Swapping side chains on a minibinder for a Trichonephila UBA domain-containing protein

Target sequence: MANLGKVRKEDLRLLAEELNLNVGVNMQIADLSKLITTHPDYDEDLSKNQLTIIAEDRKLREQQEMVRKQQEFEKEN

Starting binder, 80 residues: MKKKKKKKEEEEEKEERKRRFERSLEKLLDSLKKKAAGGSPSAEKKLSKTKERAVDAFDDGDPAAAIAIFVKEAKRILSQ

Predicted starting complex, target first:
């Protein structure tokens, strides 16, 4: 069963930056979520879809990197 | 030999990410069309081109920027 609610700070930051919001360097998840949800053009369903796409691509990149690192480890040992 | 194999694997990984991103944009577009309750043959052609632009922007490794461009343009096209 897919984990649909897994959100990271880096994904929220990317979304906020691309929405052209004023993102601070030290914002935590709560700050980023508030910034996004108080934006005048905020659309909950759309934002969830955008976050899902961002998160799924990140997970695929991490999976590909994990496989690559495992292959490199096996060659050294 | 090993350098060519590694480059081929990186190209395959990049292509898989692109394919999945494109499929995700198609799902996002379907959602946007339902909210707009509209669409025309002219809008469909424009939306297809906007999707291609977003996939090209994603190829630079920035999915959030590509999505933002796609969403902005798709909303504009669907509101006409």
């Amino acid at each position: 069963m897919a984990n649909l609610g897994k959100v990271r700070k880096e994904d929220l930051r990317l979304l906020a930056e691309e929405l052209n919001l004023n993102v601070g360097v030290n914002m935590q998840i709560a700050d980023l979520s508030k910034l996004i949800t108080t934006h005048p053009d905020y659309d909950e369903d759309l934002s969830k879809n955008q976050l899902t796409i961002i998160a799924e691509d990140r997970k695929l990149r991490e999976q590909q990197e994990m496989v690559r690192k495992q292959q490199e480890f096996e060659k050294e040992n | 030999m090993k350098k060519k194999k590694k480059k081929k694997e990186e190209e395959e990984e990049k292509e898989e990410r692109k394919r999945r991103f494109e499929r995700s944009l198609e799902k996002l577009l379907d959602s946007l069309k339902k909210k707009a309750a509209g669409g025309s043959p002219s809008a469909e052609k424009k939306l297809s081109k906007t999707k291609e632009r977003a996939v090209d922007a994603f190829d630079d490794g920035d999915p959030a920027a590509a999505i933002a461009i796609f969403v902005k343009e798709a909303k504009r096209i669907l509101s006409q």

The target is the nascent polypeptide-associated complex subunit alpha-like UBA domain-containing protein from Trichonephila, or possibly one domain of it. The starting binder sits mainly against a helical stretch that offers nonpolar Leu46, Ile53, Ile54 and Leu60 among polar and charged residues such as Gln50 and Asp57. None of these binders has been made or assayed, so every structure and outcome is a prediction. Each design is built from and compared with the best so far, called the reference.

What does Arg20→Ala/Lys35→Arg/Ile67→Glu do to the starting binder? Predicted binding is much weaker, and the reference stays. Originally, Arg20 rests on target Leu60, Lys35 grazes target Asp43 and Asp45, and Ile67 lies against target Gln50 and Ile53. The variant cannot be placed reliably. Burying a charge at position 67 is a plausible cause, though the swaps are not separated.

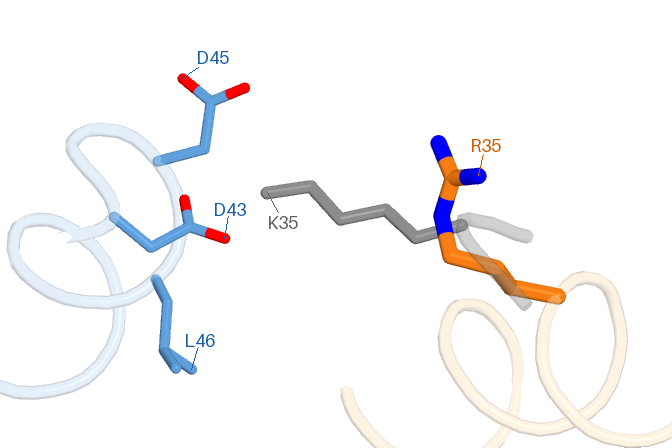
Lys35→Arg is overlaid on the earlier pose near target Asp43, Asp45 and Leu46, with the old side chain gray, the new one orange and target residues blue. Only one of the repeated predictions is pictured each time, with dashes for its possible hydrogen bonds; some don't hold up in repeat predictions, and the text doesn't count them.

How does Arg17→Gln/Phe21→Gln/Leu28→Met, all in the first helix, fare? Predicted binding is far weaker, with no trustworthy bound arrangement. In the reference, Arg17 forms a salt bridge with target Asp57, while Phe21 and Leu28 cover target Ile53. Glutamine supplies neither a charge nor an aromatic face, so both kinds of interaction may suffer.

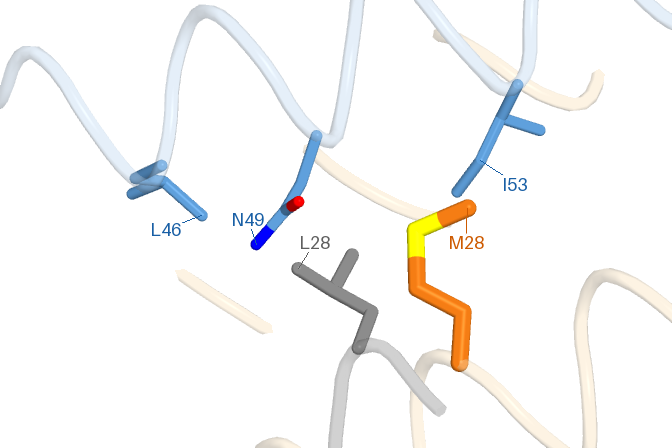
Leu28→Met is laid onto the earlier pose beside target Leu46, Asn49 and Ile53.

What about Ile67→Leu, in the third helix? Predicted binding is stronger, and this becomes the reference. Leucine keeps the contacts with target Gln50 and Ile53 and also reaches Ile54. It is the same size as isoleucine but branches farther from the backbone, which probably fits this nonpolar patch better.

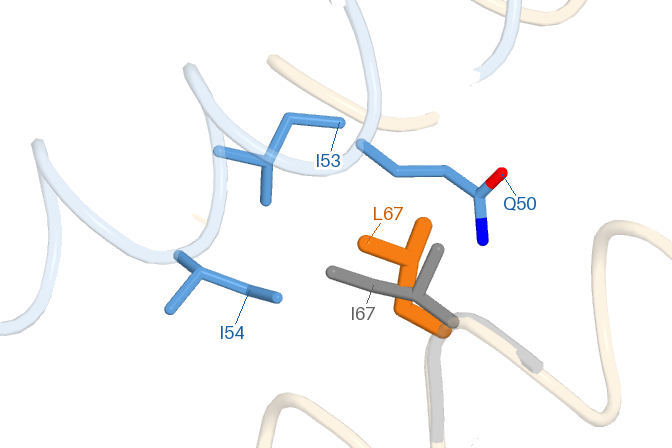
Ile67→Leu is shown with target Gln50, Ile53 and Ile54.

What follows from Ser31→Ile/Ile69→Leu? Predicted binding is about the same, and neither swap is kept. Ile31 leans on target Asn49, which serine only brushes, while position 69 has no lasting target contact either way. Nearby contacts are both gained and lost, perhaps cancelling out.

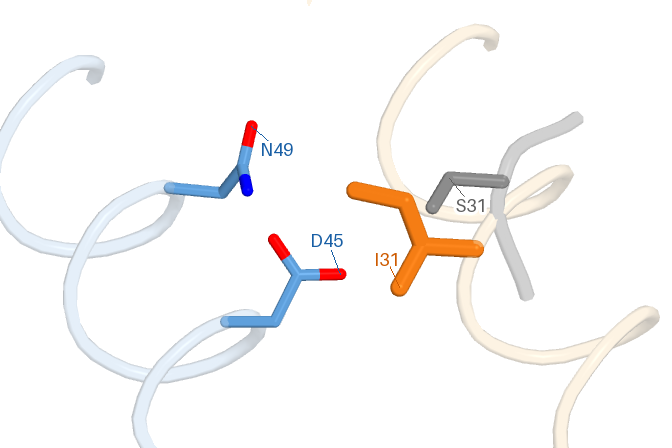
Ser31→Ile appears beside target Asp45 and Asn49.

How does Lys6→Glu/Leu28→Met/Ala64→Lys compare? It gives much weaker predicted binding and is dropped. Position 6 hardly meets the target, and Met28 trades target Ile53 for Leu46 and Gln50. Lys64 stays against target Glu18 but exchanges Ile54 for Leu14, and binder Phe58 leaves target Asp57. Despite the nearby negative charge, lysine may be too bulky here, though Met28 could share the blame.

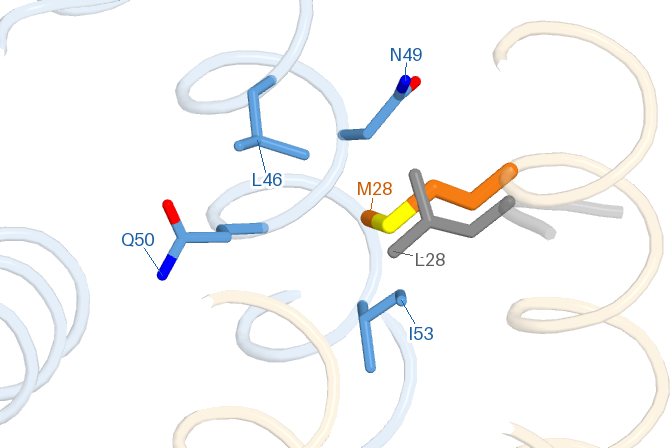
Leu28→Met is drawn among target Leu46, Asn49, Gln50 and Ile53.

What happens with Lys2→Asn? Predicted binding is essentially unchanged, so the reference stands. Neither side chain at this loop position holds a contact with the target.

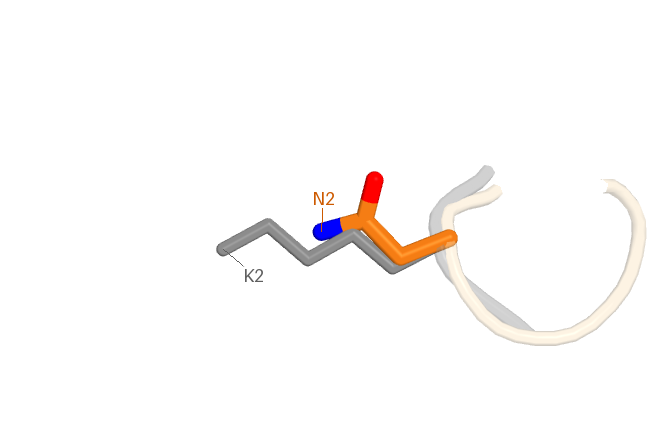
Lys2→Asn is shown with no target residue close enough to draw.

And Leu67→Tyr? This single swap makes predicted binding far weaker, and leucine stays. Leu67 nestles against target Gln50, Ile53 and Ile54, whereas the tyrosine variant has no dependable placement. The likely reading is that this spot cannot accommodate a large ring with a polar hydroxyl.

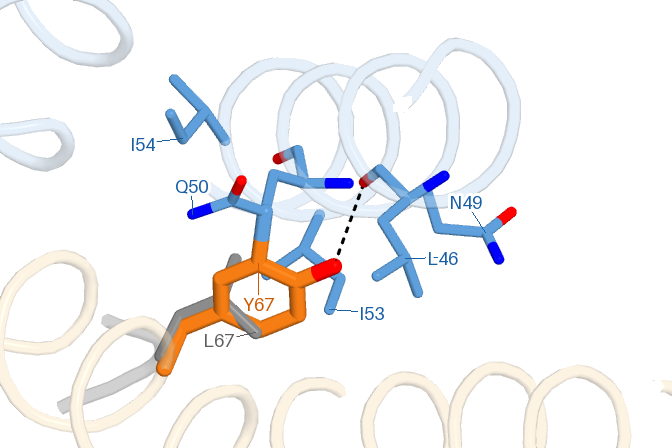
Leu67→Tyr is shown with target Leu46, Asn49, Gln50, Ile53 and Ile54.

What is the effect of Arg17→Asp/Leu32→Met? Predicted binding is much weaker, and the pair is discarded. Arg17 pairs with target Asp57 and lies along Leu60, Arg61 and Gln64, while binder Leu32 only skims target Leu46. The new geometry is uncertain, but aspartate would plausibly turn the attraction to Asp57 into repulsion.

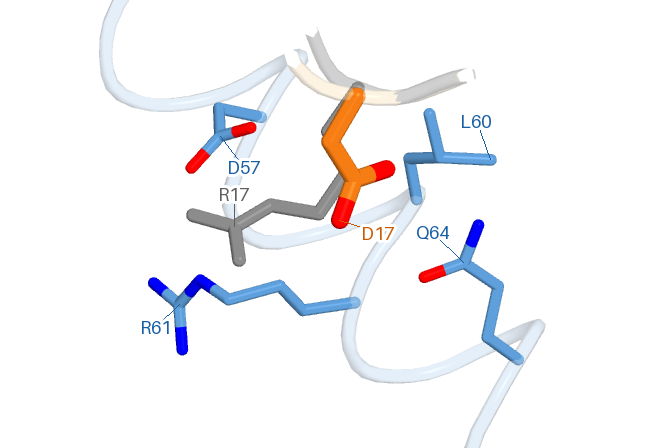
Arg17→Asp is overlaid on the earlier pose with target Asp57, Leu60, Arg61 and Gln64.

Where does Lys35→Val/Phe58→Leu lead? To far weaker predicted binding, leaving the reference in place. There, Lys35 forms salt bridges with target Asp43 and Asp45, and Phe58, in the second helix, presses on target Asp57. Losing the charge, the ring or both could explain why the variant finds no convincing position.

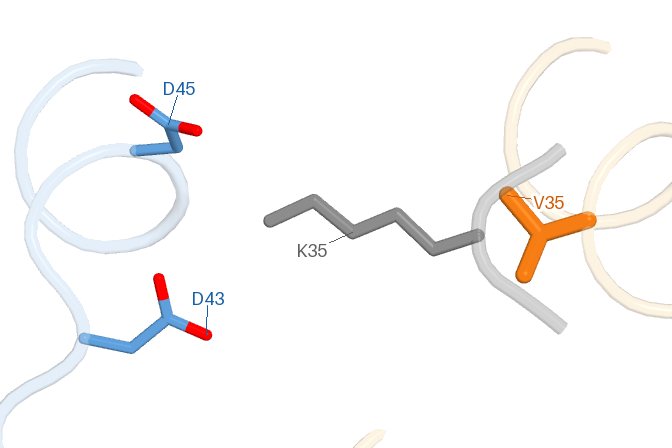
Lys35→Val is laid onto the earlier pose near target Asp43 and Asp45.

What does Arg17→Gln/Ala65→Pro bring? Predicted binding is much weaker, with no reliable complex, and the swaps are dropped. Glutamine cannot keep the salt bridge to target Asp57. Ala65 scarcely reaches target Glu18, but proline lacks a backbone hydrogen-bond donor and might disturb the binder's third helix.

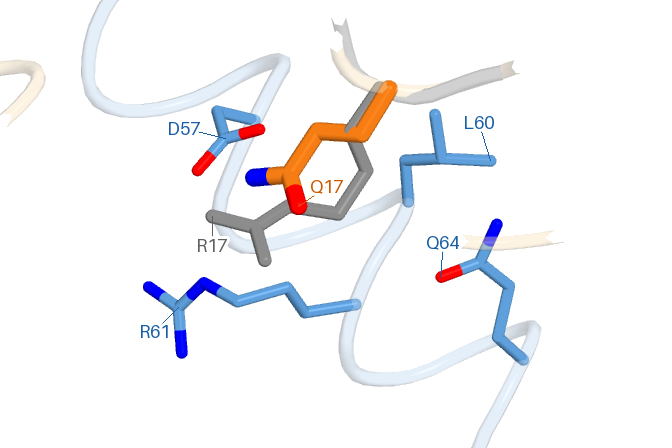
Arg17→Gln is superimposed on the earlier pose beside target Asp57, Leu60, Arg61 and Gln64.

How about Glu16→Asp/Leu67→Ile? The result is far weaker predicted binding, and the reference holds. Glu16 touches target Leu60 and hydrogen-bonds to Gln64, and binder Leu67 reaches target Ile54, but the variant's contacts are uncertain. Since the starting binder docks with Ile67, the shorter, less helix-friendly aspartate probably contributes.

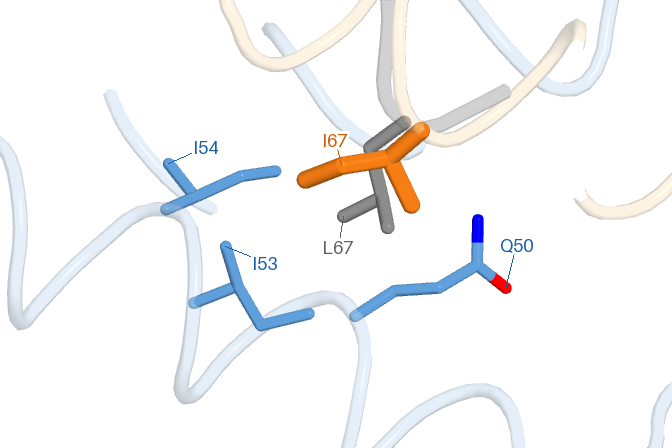
Leu67→Ile appears with target Gln50, Ile53 and Ile54.

What comes of Lys2→Ser/Pro63→Val? Predicted binding is stronger, and both swaps enter the reference. Position 2 remains off the interface. Pro63 touches target Asp57, and valine adds target Ile54, although binder Arg20 and Leu28 lose some packing. Better cover of the nonpolar patch is the likely benefit.

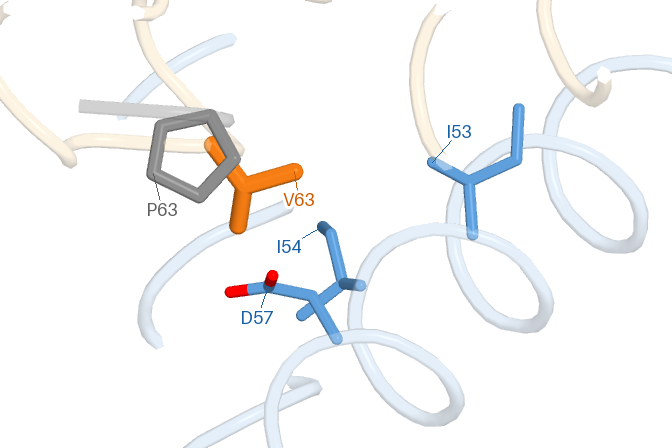
Pro63→Val is drawn beside target Ile53, Ile54 and Asp57.

What does Lys75→Arg do? Predicted binding stays level, and lysine is retained. Both long, positive side chains lie against target Leu46, and a renewed contact between binder Arg20 and target Leu60 brings no evident gain.

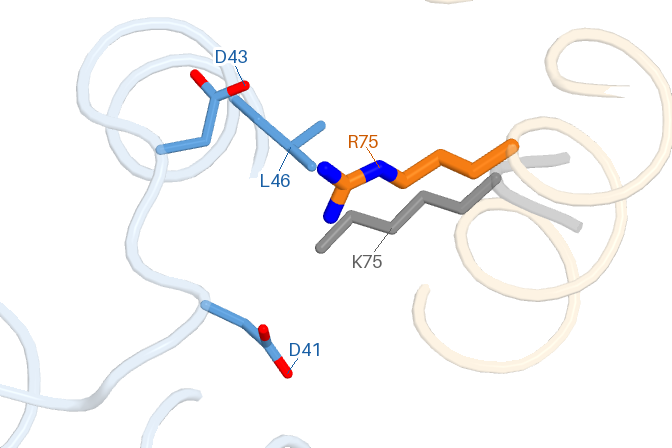
Lys75→Arg is shown near target Asp41, Asp43 and Leu46.

How does Glu13→Ser/Arg17→Gln/Val63→Ala turn out? Predicted binding is much weaker, so the design is set aside. Ser13 loses glutamate's contacts with target Gln64 and Arg68. Gln17 keeps target Leu60 but not the Asp57 salt bridge, and Ala63 no longer reaches target Ile54. The binder shifts, and its new contacts elsewhere apparently fail to compensate.

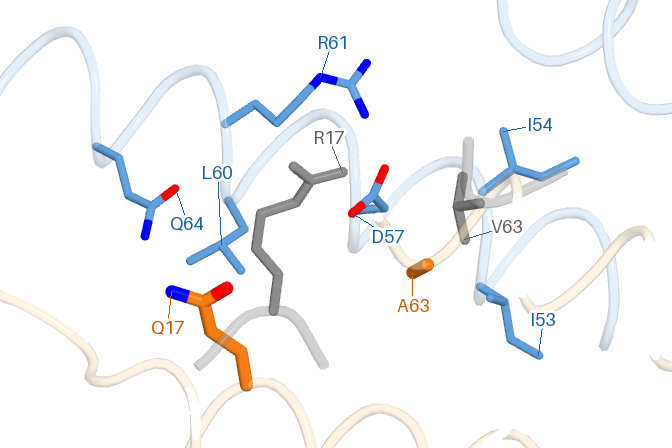
Arg17→Gln/Val63→Ala is shown with target Ile53, Ile54, Asp57, Leu60, Arg61 and Gln64.

What about Lys8→Gly? Predicted binding hardly moves, and the swap is not kept. Neither residue at this first-helix position engages the target, and the contacts gained by binder Arg20 and Lys75 make no apparent difference.

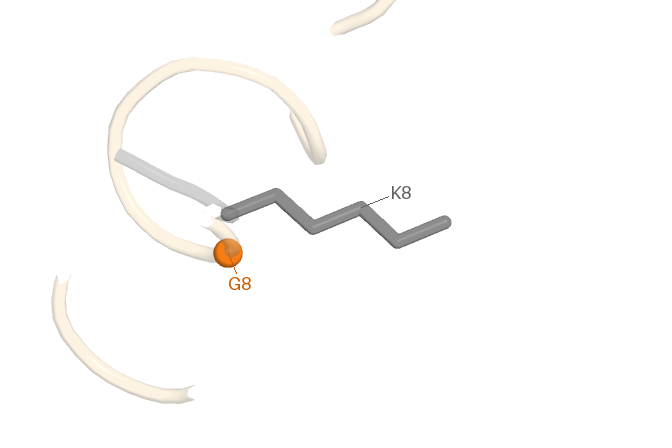
Lys8→Gly appears with no target residue near enough to draw.

What results from Glu16→Val/Arg20→Ala/Leu32→Ile? Predicted binding is stronger, and all three are carried forward. Val16 has less contact with target Leu60 than glutamate does, while positions 20 and 32 still only graze target Leu60 and Leu46, respectively. These contacts do not explain the gain. It may be indirect, since binder Lys75 now hydrogen-bonds to the backbone of target Asp41 and binder Leu78 settles on target Leu46.

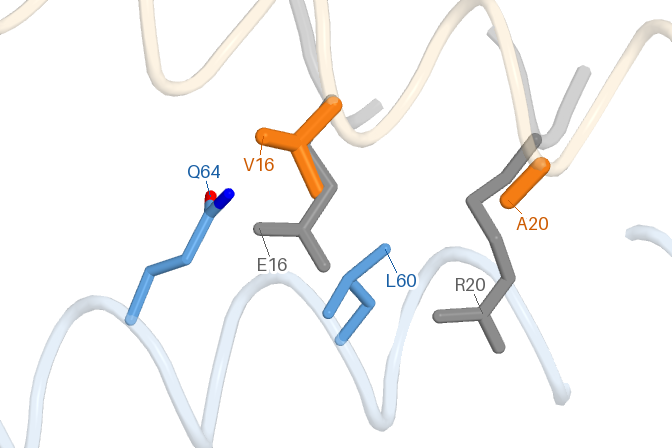
Glu16→Val/Arg20→Ala is drawn with target Leu60 and Gln64.

How does Ser2→Asn/Val16→Glu compare? Predicted binding is about equal, and the reference stays. Position 2 again has no steady contact, while Glu16 regains target Leu60 and hydrogen-bonds to Gln64. This suggests that valine alone does not account for the preceding gain.

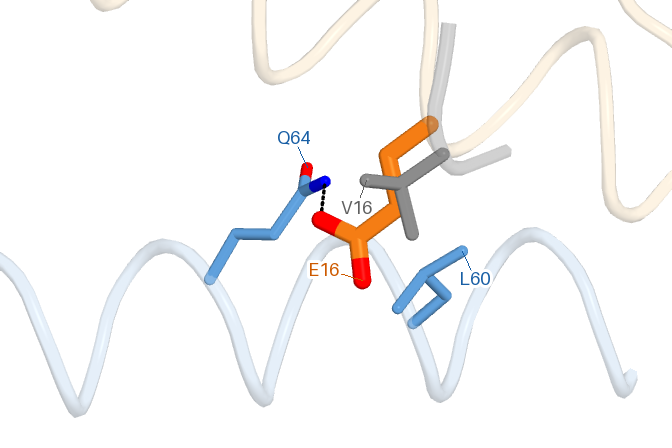
Val16→Glu is shown beside target Leu60 and Gln64.

The best design overall carries Lys2→Ser/Glu16→Val/Arg20→Ala/Leu32→Ile/Pro63→Val/Ile67→Leu. Its predicted binding is far stronger than the starting binder's, and its interface is modelled with confidence.

Final sequence: MSKKKKKKEEEEEKEVRKRAFERSLEKLLDSIKKKAAGGSPSAEKKLSKTKERAVDAFDDGDVAAALAIFVKEAKRILSQ

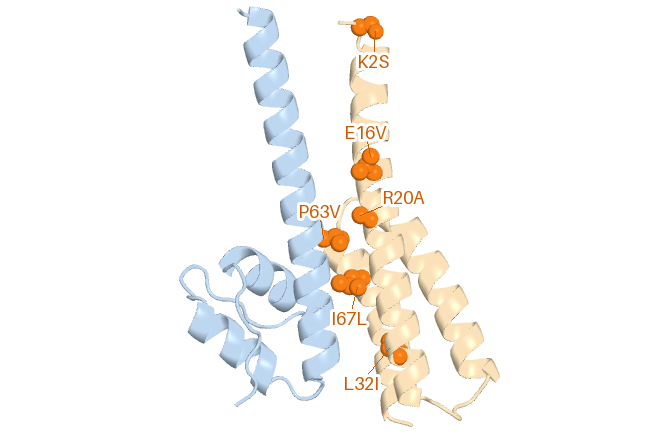
The whole final complex shows the target in pale blue and the binder in pale orange, with side chains that differ from the start as orange spheres.

The predictions favor medium-sized nonpolar side chains at the center: binder Leu67 against target Gln50 and Ile53, and probably Val63 against target Ile54. Binder Phe21, Leu28, Phe58 and Leu78 extend the packing. Around it, they favor complementary charges, with binder Arg17, Glu13 and Lys35 facing target Asp57, Arg68 and Asp45, respectively. Every design that replaces one of these three has much weaker predicted binding, though always alongside other swaps.

Binder positions 2 and 8 look tolerant, 16 accepts valine or glutamate, and 75 accepts lysine or arginine. The clearest thing to avoid is tyrosine at 67. With less certainty, the predictions also discourage a charge at 67, a long side chain at 64, aspartate at 16 and proline at 65.